# Reshaping a minibinder for Halomonas cytochrome c

The target, cytochrome c from Halomonas: MKQLITFPLITALPLMAALPASADGESLYQQNCSACHMVDGSGIQGAFPALTDSDFVAGDLEDLIRVVAYGRAGMPSFGEELASTELAEILGYIRETFNDTDTDLSASDIERLKVTATAKMGREE

The starting design, a 72-residue minibinder: MSKIEKYFKKLYELLALLKSGKGSEEDKEELLRTAGRFGRYLHRIAAKGEISEEELQRYIDRTHEIIYAYFQ

Structure prediction before any mutation:
Amino acid sequence: MKQLITFPLITALPLMAALPASADGESLYQQNCSACHMVDGSGIQGAFPALTDSDFVAGDLEDLIRVVAYGRAGMPSFGEELASTELAEILGYIRETFNDTDTDLSASDIERLKVTATAKMGREE
Amino acid sequence: MSKIEKYFKKLYELLALLKSGKGSEEDKEELLRTAGRFGRYLHRIAAKGEISEEELQRYIDRTHEIIYAYFQ
């Protein structure tokens, strides 16, 4: 009395999830911004404004960079703690992902706009 | 005391001050800035493997509860 035990061979094709080489804008947003603005950019009413469907975020880059780089009220400044390449990736991510706004923003654009924003803040001309 | 415990201590002290009615606008802004700095710190040490993703989420959730307790 020998019963042939047939185990179904479950060919689990390993889902070789290609790790993304880099999701710098998304990763940098999660590391630096999502604790306040939430992963989905919804914010916390009264405390942290929403970044999704935001005319301010989708609008003038100089104004956006001024707030993010130099801070305001309850938002810390990021201009010295993040490289200009990192700020460009974050701001591009926020505008594209939460506001469907194509953004071509380089590190040199960030440097230029930080200088312009500083001049506007500290001088009357 | 760990840096995590120091951050939570500061957040709870600011919350208590604000809820007592003795807090200023600057104390409110410091609560929000401290929450932001803490969130960045937590993500940084999670990326280094010093805490797990589960621990990261628990600490972020608790931070949000503190913010909700005053603003919601």
């Amino acid at each position: 009395m020998k019963q042939l035990i047939t185990f179904p061979l479950i060919t689990a094709l390993p889902l070789m999830a290609a790790l993304p080489a880099s999701a710098d804008g998304e990763s940098l947003y999660q590391q630096n911004c999502s604790a306040c603005h939430m992963v989905d950019g919804s914010g916390i009413q009264g405390a942290f404004p929403a970044l999704t469907d935001s005319d301010f975020v989708a609008g003038d880059l100089e104004d956006l960079i001024r707030v993010v780089a130099y801070g305001r009220a309850g938002m810390p400044s990021f201009g010295e703690e993040l490289a200009s390449t990192e700020l460009a990736e974050i701001l591009g991510y926020i505008r594209e992902t939460f506001n469907d706004t194509d953004t071509d923003l380089s590190a040199s654009d960030i440097e230029r706009l930080k200088v312009t924003a500083t001049a506007k803040m500290g001088r009357e001309e | 005391m760990s840096k995590i415990e120091k951050y939570f201590k500061k957040l709870y002290e600011l919350l208590a001050l604000l809820k007592s009615g003795k807090g200023s606008e600057e104390d409110k802004e410091e609560l929000l800035r401290t929450a932001g700095r803490f969130g960045r710190y937590l993500h940084r040490i999670a990326a280094k493997g010093e805490i797990s993703e589960e621990e990261l989420q628990r600490y972020i959730d608790r931070t949000h509860e503190i913010i909700y307790a005053y603003f919601q």

The site combines a helical stretch of the target, from Q30 to C36, with loops that carry M38, I44 to F48, and A73 to L82. The binder meets it mainly through its second and third helices. All structures and binding effects described here are computed predictions, not measurements.

Each variant is made from, and compared with, the current lead: the best design so far, initially the starting one.

## H64W

Binder H64, in helix 3, hydrogen-bonds to the backbone of target A35 and rests against M38. Does H64W leave predicted affinity intact?

Result: No, it drops sharply, and the binder can no longer be placed on the target with confidence. Tryptophan is probably too large to reproduce histidine's fit and hydrogen bond.

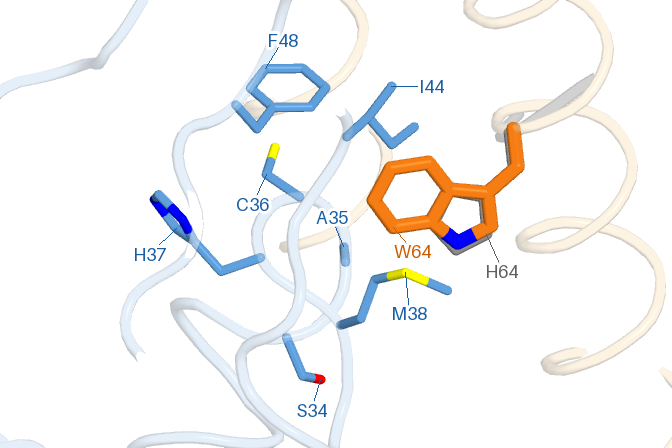
H64W near target A35, M38 and I44, with the old side chain gray, the new one orange and target residues blue. Only one of the repeated predictions is pictured each time, with dashes for its possible hydrogen bonds; only those that persist from model to model count as bonds in the text.

## G39Q and D61E

Binder G39, in helix 2, grazes target Q31 and A35, while D61, in helix 3, makes no lasting contact. What do G39Q and D61E do to predicted affinity?

Result: They lower it greatly, leaving no reliable bound arrangement. Glutamine may lack room where glycine sat, though the swaps are not tested separately.

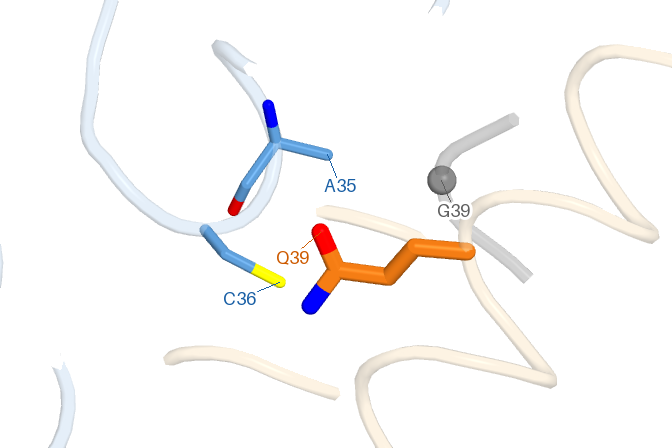
G39Q beside target A35 and C36.

## A35V

The binder's own A35, in helix 2, only brushes target C36. After A35V, is the binder expected to bind more or less avidly?

Result: Much more avidly, by prediction, and this variant becomes the current lead. V35 nestles against target C36 and F48, so its extra methyl groups probably fill a hydrophobic gap.

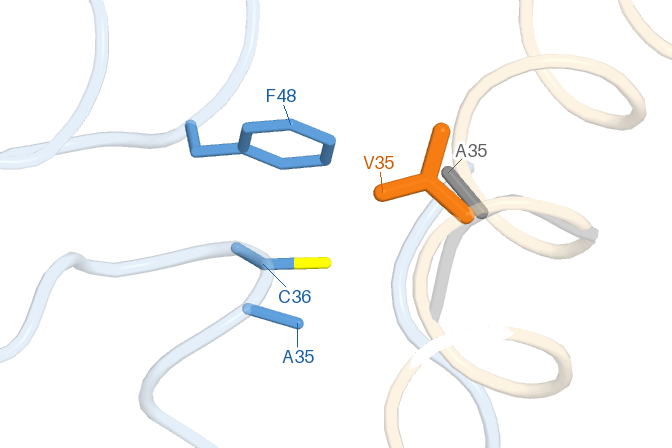
Binder A35V beside target A35, C36 and F48.

## E29Y

Binder E29, in helix 2, lies against target A73 and G74 in the current lead. If we make E29Y, do we lose affinity?

Result: No, we gain predicted affinity, and Y29 is carried forward. It touches the same two residues, so the contacts alone do not explain the gain. A ring may cover this small, uncharged patch better than a carboxylate.

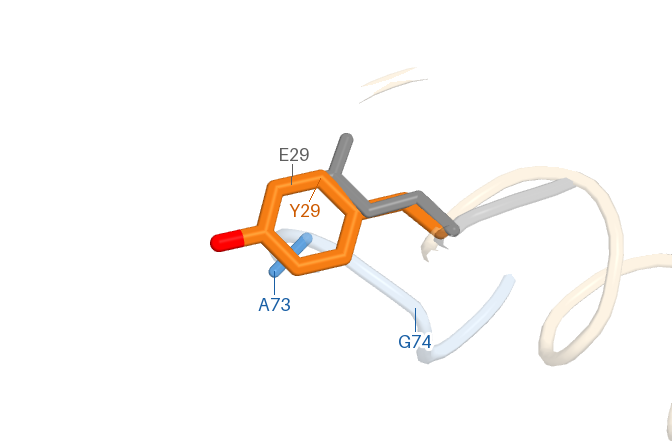
E29Y beside target A73 and G74.

## I67T

Binder I67, in helix 3, sits against target I44 and F48. Does I67T leave affinity intact?

Result: No, predicted affinity drops. T67 keeps target I44 but loses F48, suggesting that a smaller, more polar side chain serves this hydrophobic patch less well.

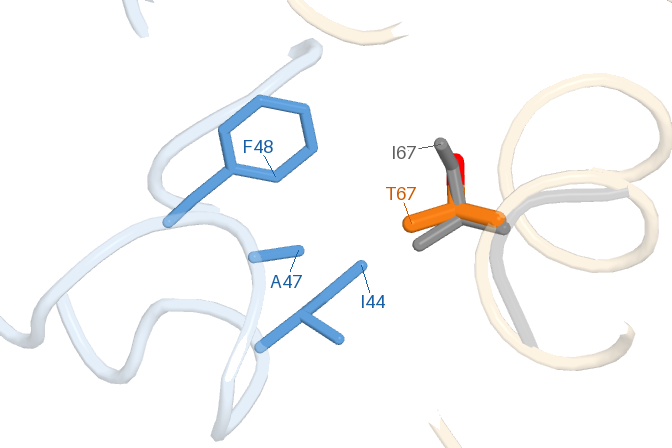
I67T with target I44, A47 and F48.

## Y29K and G39F

Binder Y29 covers target A73 and G74, and binder G39 skims target Q31 and A35. What do Y29K and G39F do to affinity?

Result: They lower the computed affinity greatly. K29 keeps only target A73, while F39 meets target A35 and C36. Binder R40 and I60 gain contacts, but binder R33 loses its backbone hydrogen bond and packing with target G74, and V35 parts from target C36. The new ring may wedge the helix out of position, although either swap could contribute.

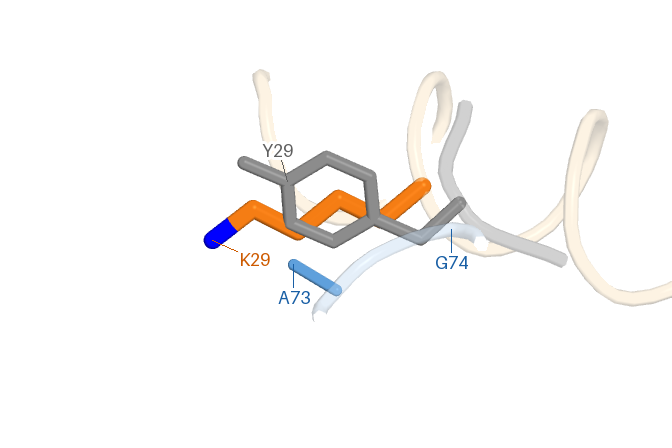
Y29K beside target A73 and G74.

## L32F

Binder L32, in helix 2, fits among target A47, F48 and G74. After L32F, does the design bind more or less avidly?

Result: Far less avidly, the prediction says. F32 has the same neighbours, so no lost contact accounts for this. A larger, rigid ring may fit poorly between the two loop segments.

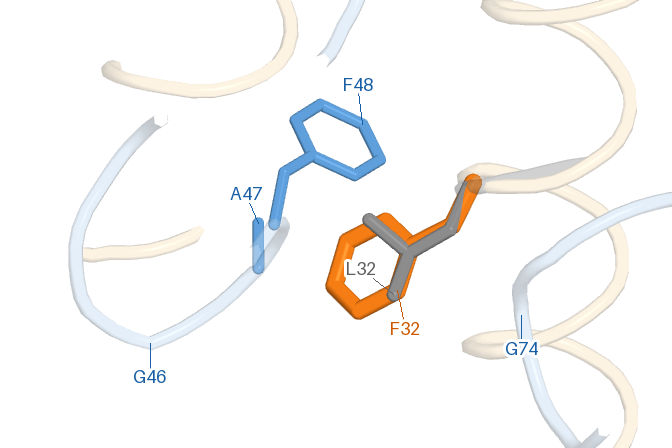
L32F among target G46, A47, F48 and G74.

## L32Q and R37F

Binder L32 contacts target A47, F48 and G74, whereas R37, also in helix 2, has no steady partner on the target. If we make L32Q and R37F, do we lose affinity?

Result: No, modelled affinity rises, and both swaps join the current lead. Q32 hydrogen-bonds to the backbone of target A47 while staying against F48 and G74. Binder F37 reaches target P76, and aromatic rings often pair well with proline. Either new interaction, or both, could explain the gain.

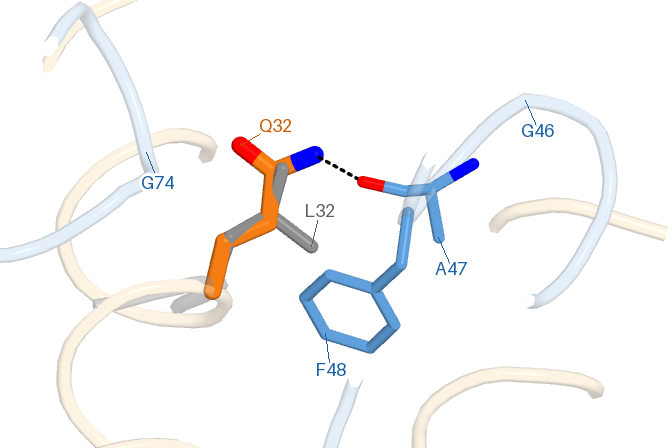
L32Q among target G46, A47, F48 and G74.

## G36M and H43L

In helix 2, binder G36 lightly touches target C36. Binder H43 hydrogen-bonds to the backbone of target Q30 and leans on Q30 and Q31. Do G36M and H43L leave affinity intact?

Result: No, predicted affinity falls steeply. M36 reaches target C36, P76 and F78, but L43 retains only Q31, and binder R40 loses its packing against target E81. The missing hydrogen bond and possible crowding by methionine may outweigh the added contacts.

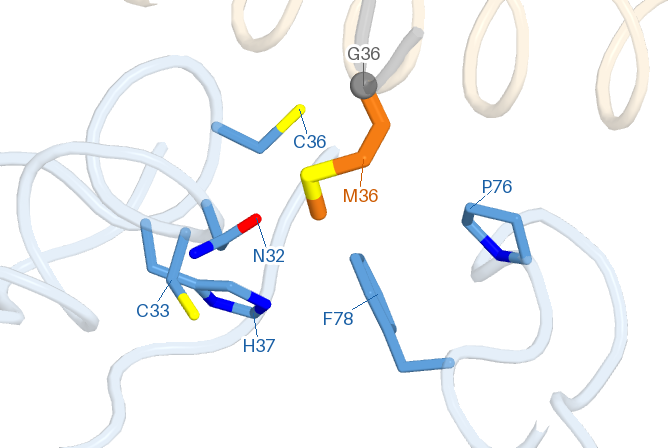
G36M near target C36, P76 and F78.

## I60G

Binder I60, in helix 3, just reaches target A35. What does I60G do to affinity?

Result: It leaves predicted affinity about the same, and the current lead keeps I60. Glycine makes no persistent target contact, so the original light touch probably contributes little.

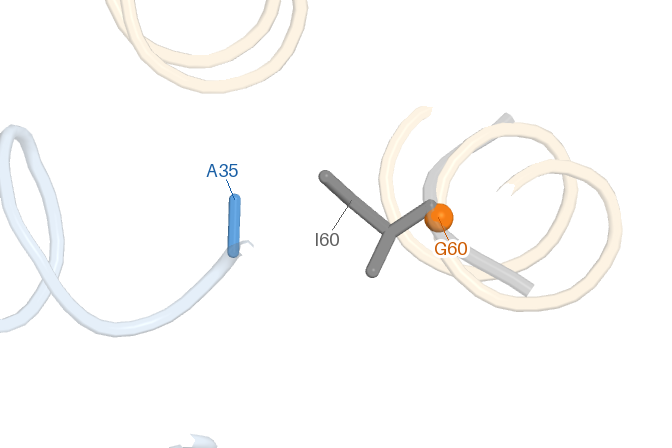
I60G beside target A35.

## R40Y

Binder R40, in helix 2, hydrogen-bonds to target N32, forms a salt bridge with E81, and lies against both and F78. After R40Y, is binding more or less avid?

Result: Much less avid, as modelled. Y40 merely rests against target N32. Neutral tyrosine cannot form the salt bridge, and losing that along with the hydrogen bond and much of the packing is the likely cause.

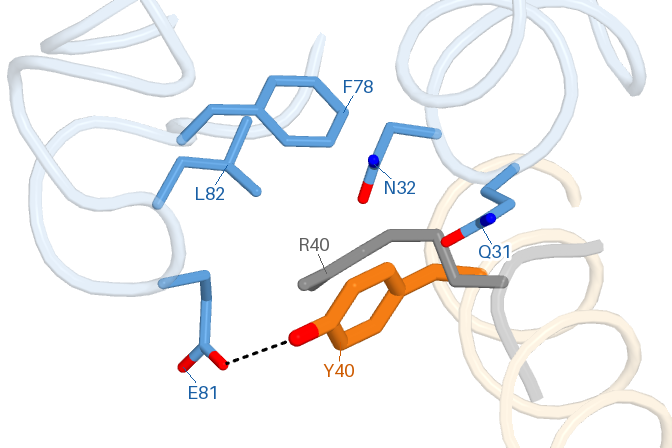
R40Y near target N32, F78 and E81.

## H43L

Binder H43 touches target Q30 and Q31 and hydrogen-bonds to the Q30 backbone. If we make H43L alone, do we lose affinity?

Result: Yes, predicted affinity falls. L43 contacts only target Q31, and its side chain cannot hydrogen-bond, which probably explains the cost. The drop is smaller than when G36M accompanies it, suggesting that methionine adds harm of its own.

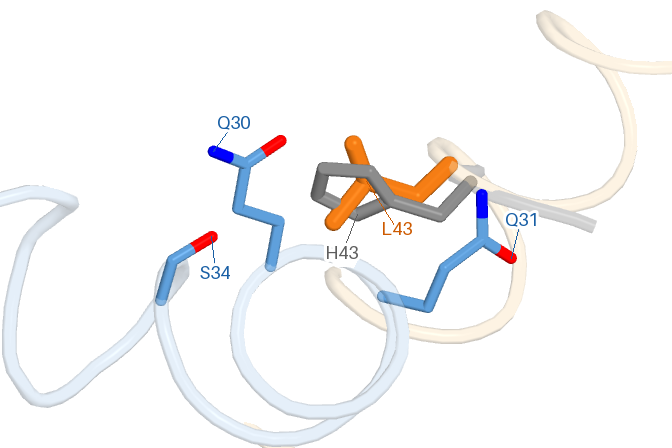
H43L with target Q30, Q31 and S34.

## V35L and I67A

Binder V35 meets target C36 and F48, and binder I67 meets target I44 and F48. Does affinity stay intact with V35L and I67A?

Result: No, computed affinity drops a long way. L35 keeps target F48 but loses C36, while A67 scarcely reaches I44 and F48. Enlarging one side chain apparently fails to offset shrinking the other, though their separate effects are unknown.

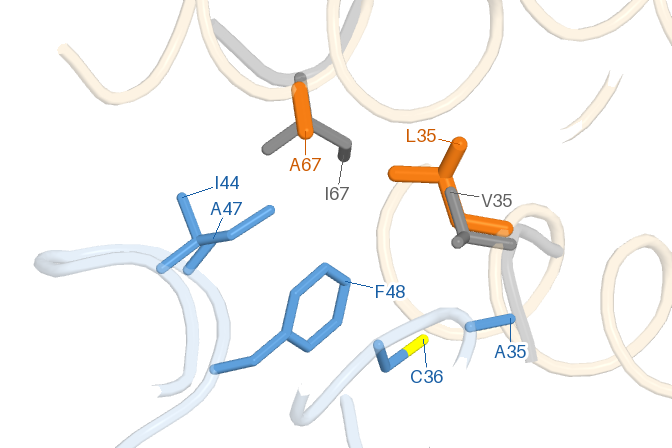
V35L and I67A with target C36, I44 and F48.

## Y29W and I67Q

Binder Y29 lies over target A73 and G74, and binder I67 adjoins target I44 and F48. What do Y29W and I67Q do to affinity?

Result: They sharply lower predicted affinity. W29 keeps both neighbours, while Q67 touches target F48 but loses I44. As with I67T, a polar group may suit this patch poorly, but tryptophan could share the blame.

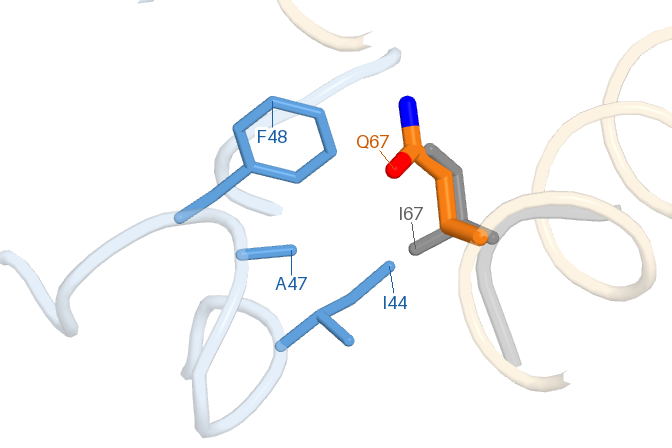
I67Q with target I44, A47 and F48.

## F37W

Binder F37 rests on target P76. After F37W, does the design bind more or less avidly?

Result: Apparently neither; predicted binding is about the same, and F37 stays. W37 keeps target P76 and also reaches E81, so the smaller ring may already supply the useful packing.

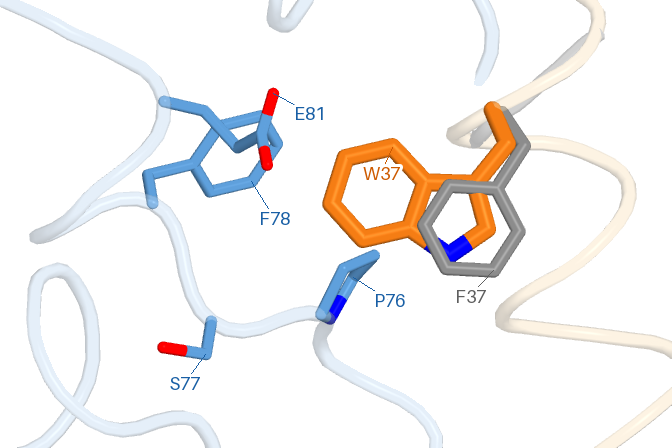
F37W near target P76, S77, F78 and E81.

## Y29E and Q32L

Binder Y29 contacts target A73 and G74. Binder Q32 hydrogen-bonds to the backbone of target A47 and touches F48 and G74. If we restore both starting residues with Y29E and Q32L, do we lose affinity?

Result: Yes, modelled affinity falls. E29 keeps the same neighbours, and L32 touches target A47, F48 and G74 without the hydrogen bond. That bond may matter, but undoing the favorable E29Y swap could also explain the loss.

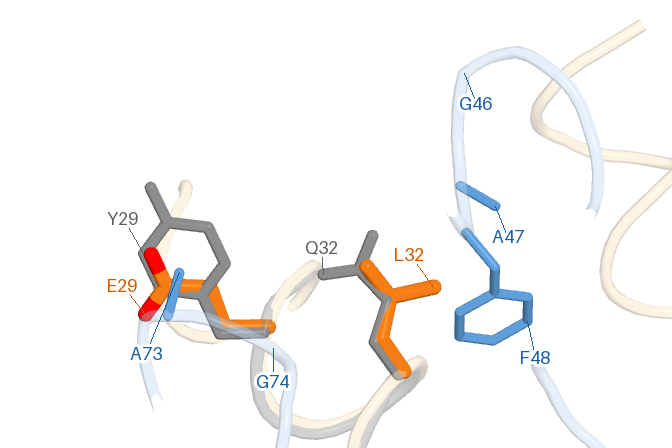
Q32L and Y29E with target A47, F48, A73 and G74.

## H43T and Y68I

Binder H43 hydrogen-bonds to the backbone of target Q30 and lies against Q30 and Q31. Binder Y68, in helix 3, leans on target I44. Do H43T and Y68I leave affinity intact?

Result: No, predicted affinity drops. T43 retains only target Q31, I68 hardly meets I44, and binder R40 loses its packing against target E81. Both replacements may be too short, though neither is tested alone.

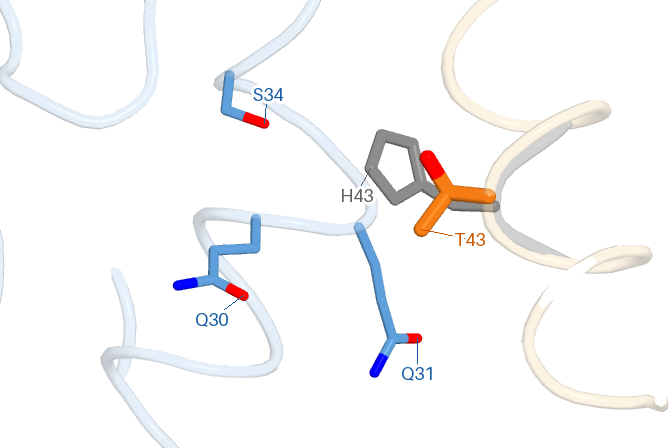
H43T with target Q30, Q31 and S34.

## Which design ranks best?

The best design carries E29Y, L32Q, A35V and R37F, all in helix 2, and is predicted to bind far better than the starting design.

Its sequence: MSKIEKYFKKLYELLALLKSGKGSEEDKYELQRTVGFFGRYLHRIAAKGEISEEELQRYIDRTHEIIYAYFQ

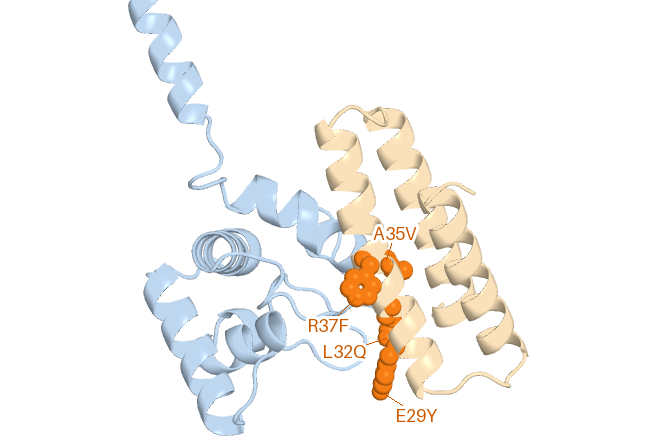
The whole final complex, with the target pale blue, the binder pale orange and the side chains changed from the start as orange spheres.

## What does this target want from a binder?

The predictions favor closely fitted hydrophobic side chains around target C36, I44 and F48: valine at binder position 35, the clearest single gain, and isoleucine at 67. Binder Y68 and F71 extend the cover over target I44, G46 and A47. Tyrosine is favored at binder position 29, over target A73 and G74. Binder Q32 and F37 are favored as a pair, one bonding to the backbone of target A47 and the other covering P76, where tryptophan does about as well.

They also favor keeping the binder's polar anchors: R40 for target N32 and E81, and H43 and H64 for the backbones of target Q30 and A35. Binder R33 bonds to the target backbone at A73 and G74, though it is never swapped. Binder position 60 appears to matter little.

The predictions argue against bulky rings at binder positions 32 and 64, smaller or polar residues at 67, and swaps that give up the anchoring hydrogen bonds. Binder G36 and G39 are probably best left small, although that evidence comes from paired swaps. On this surface, added contacts alone do not ensure better predicted binding.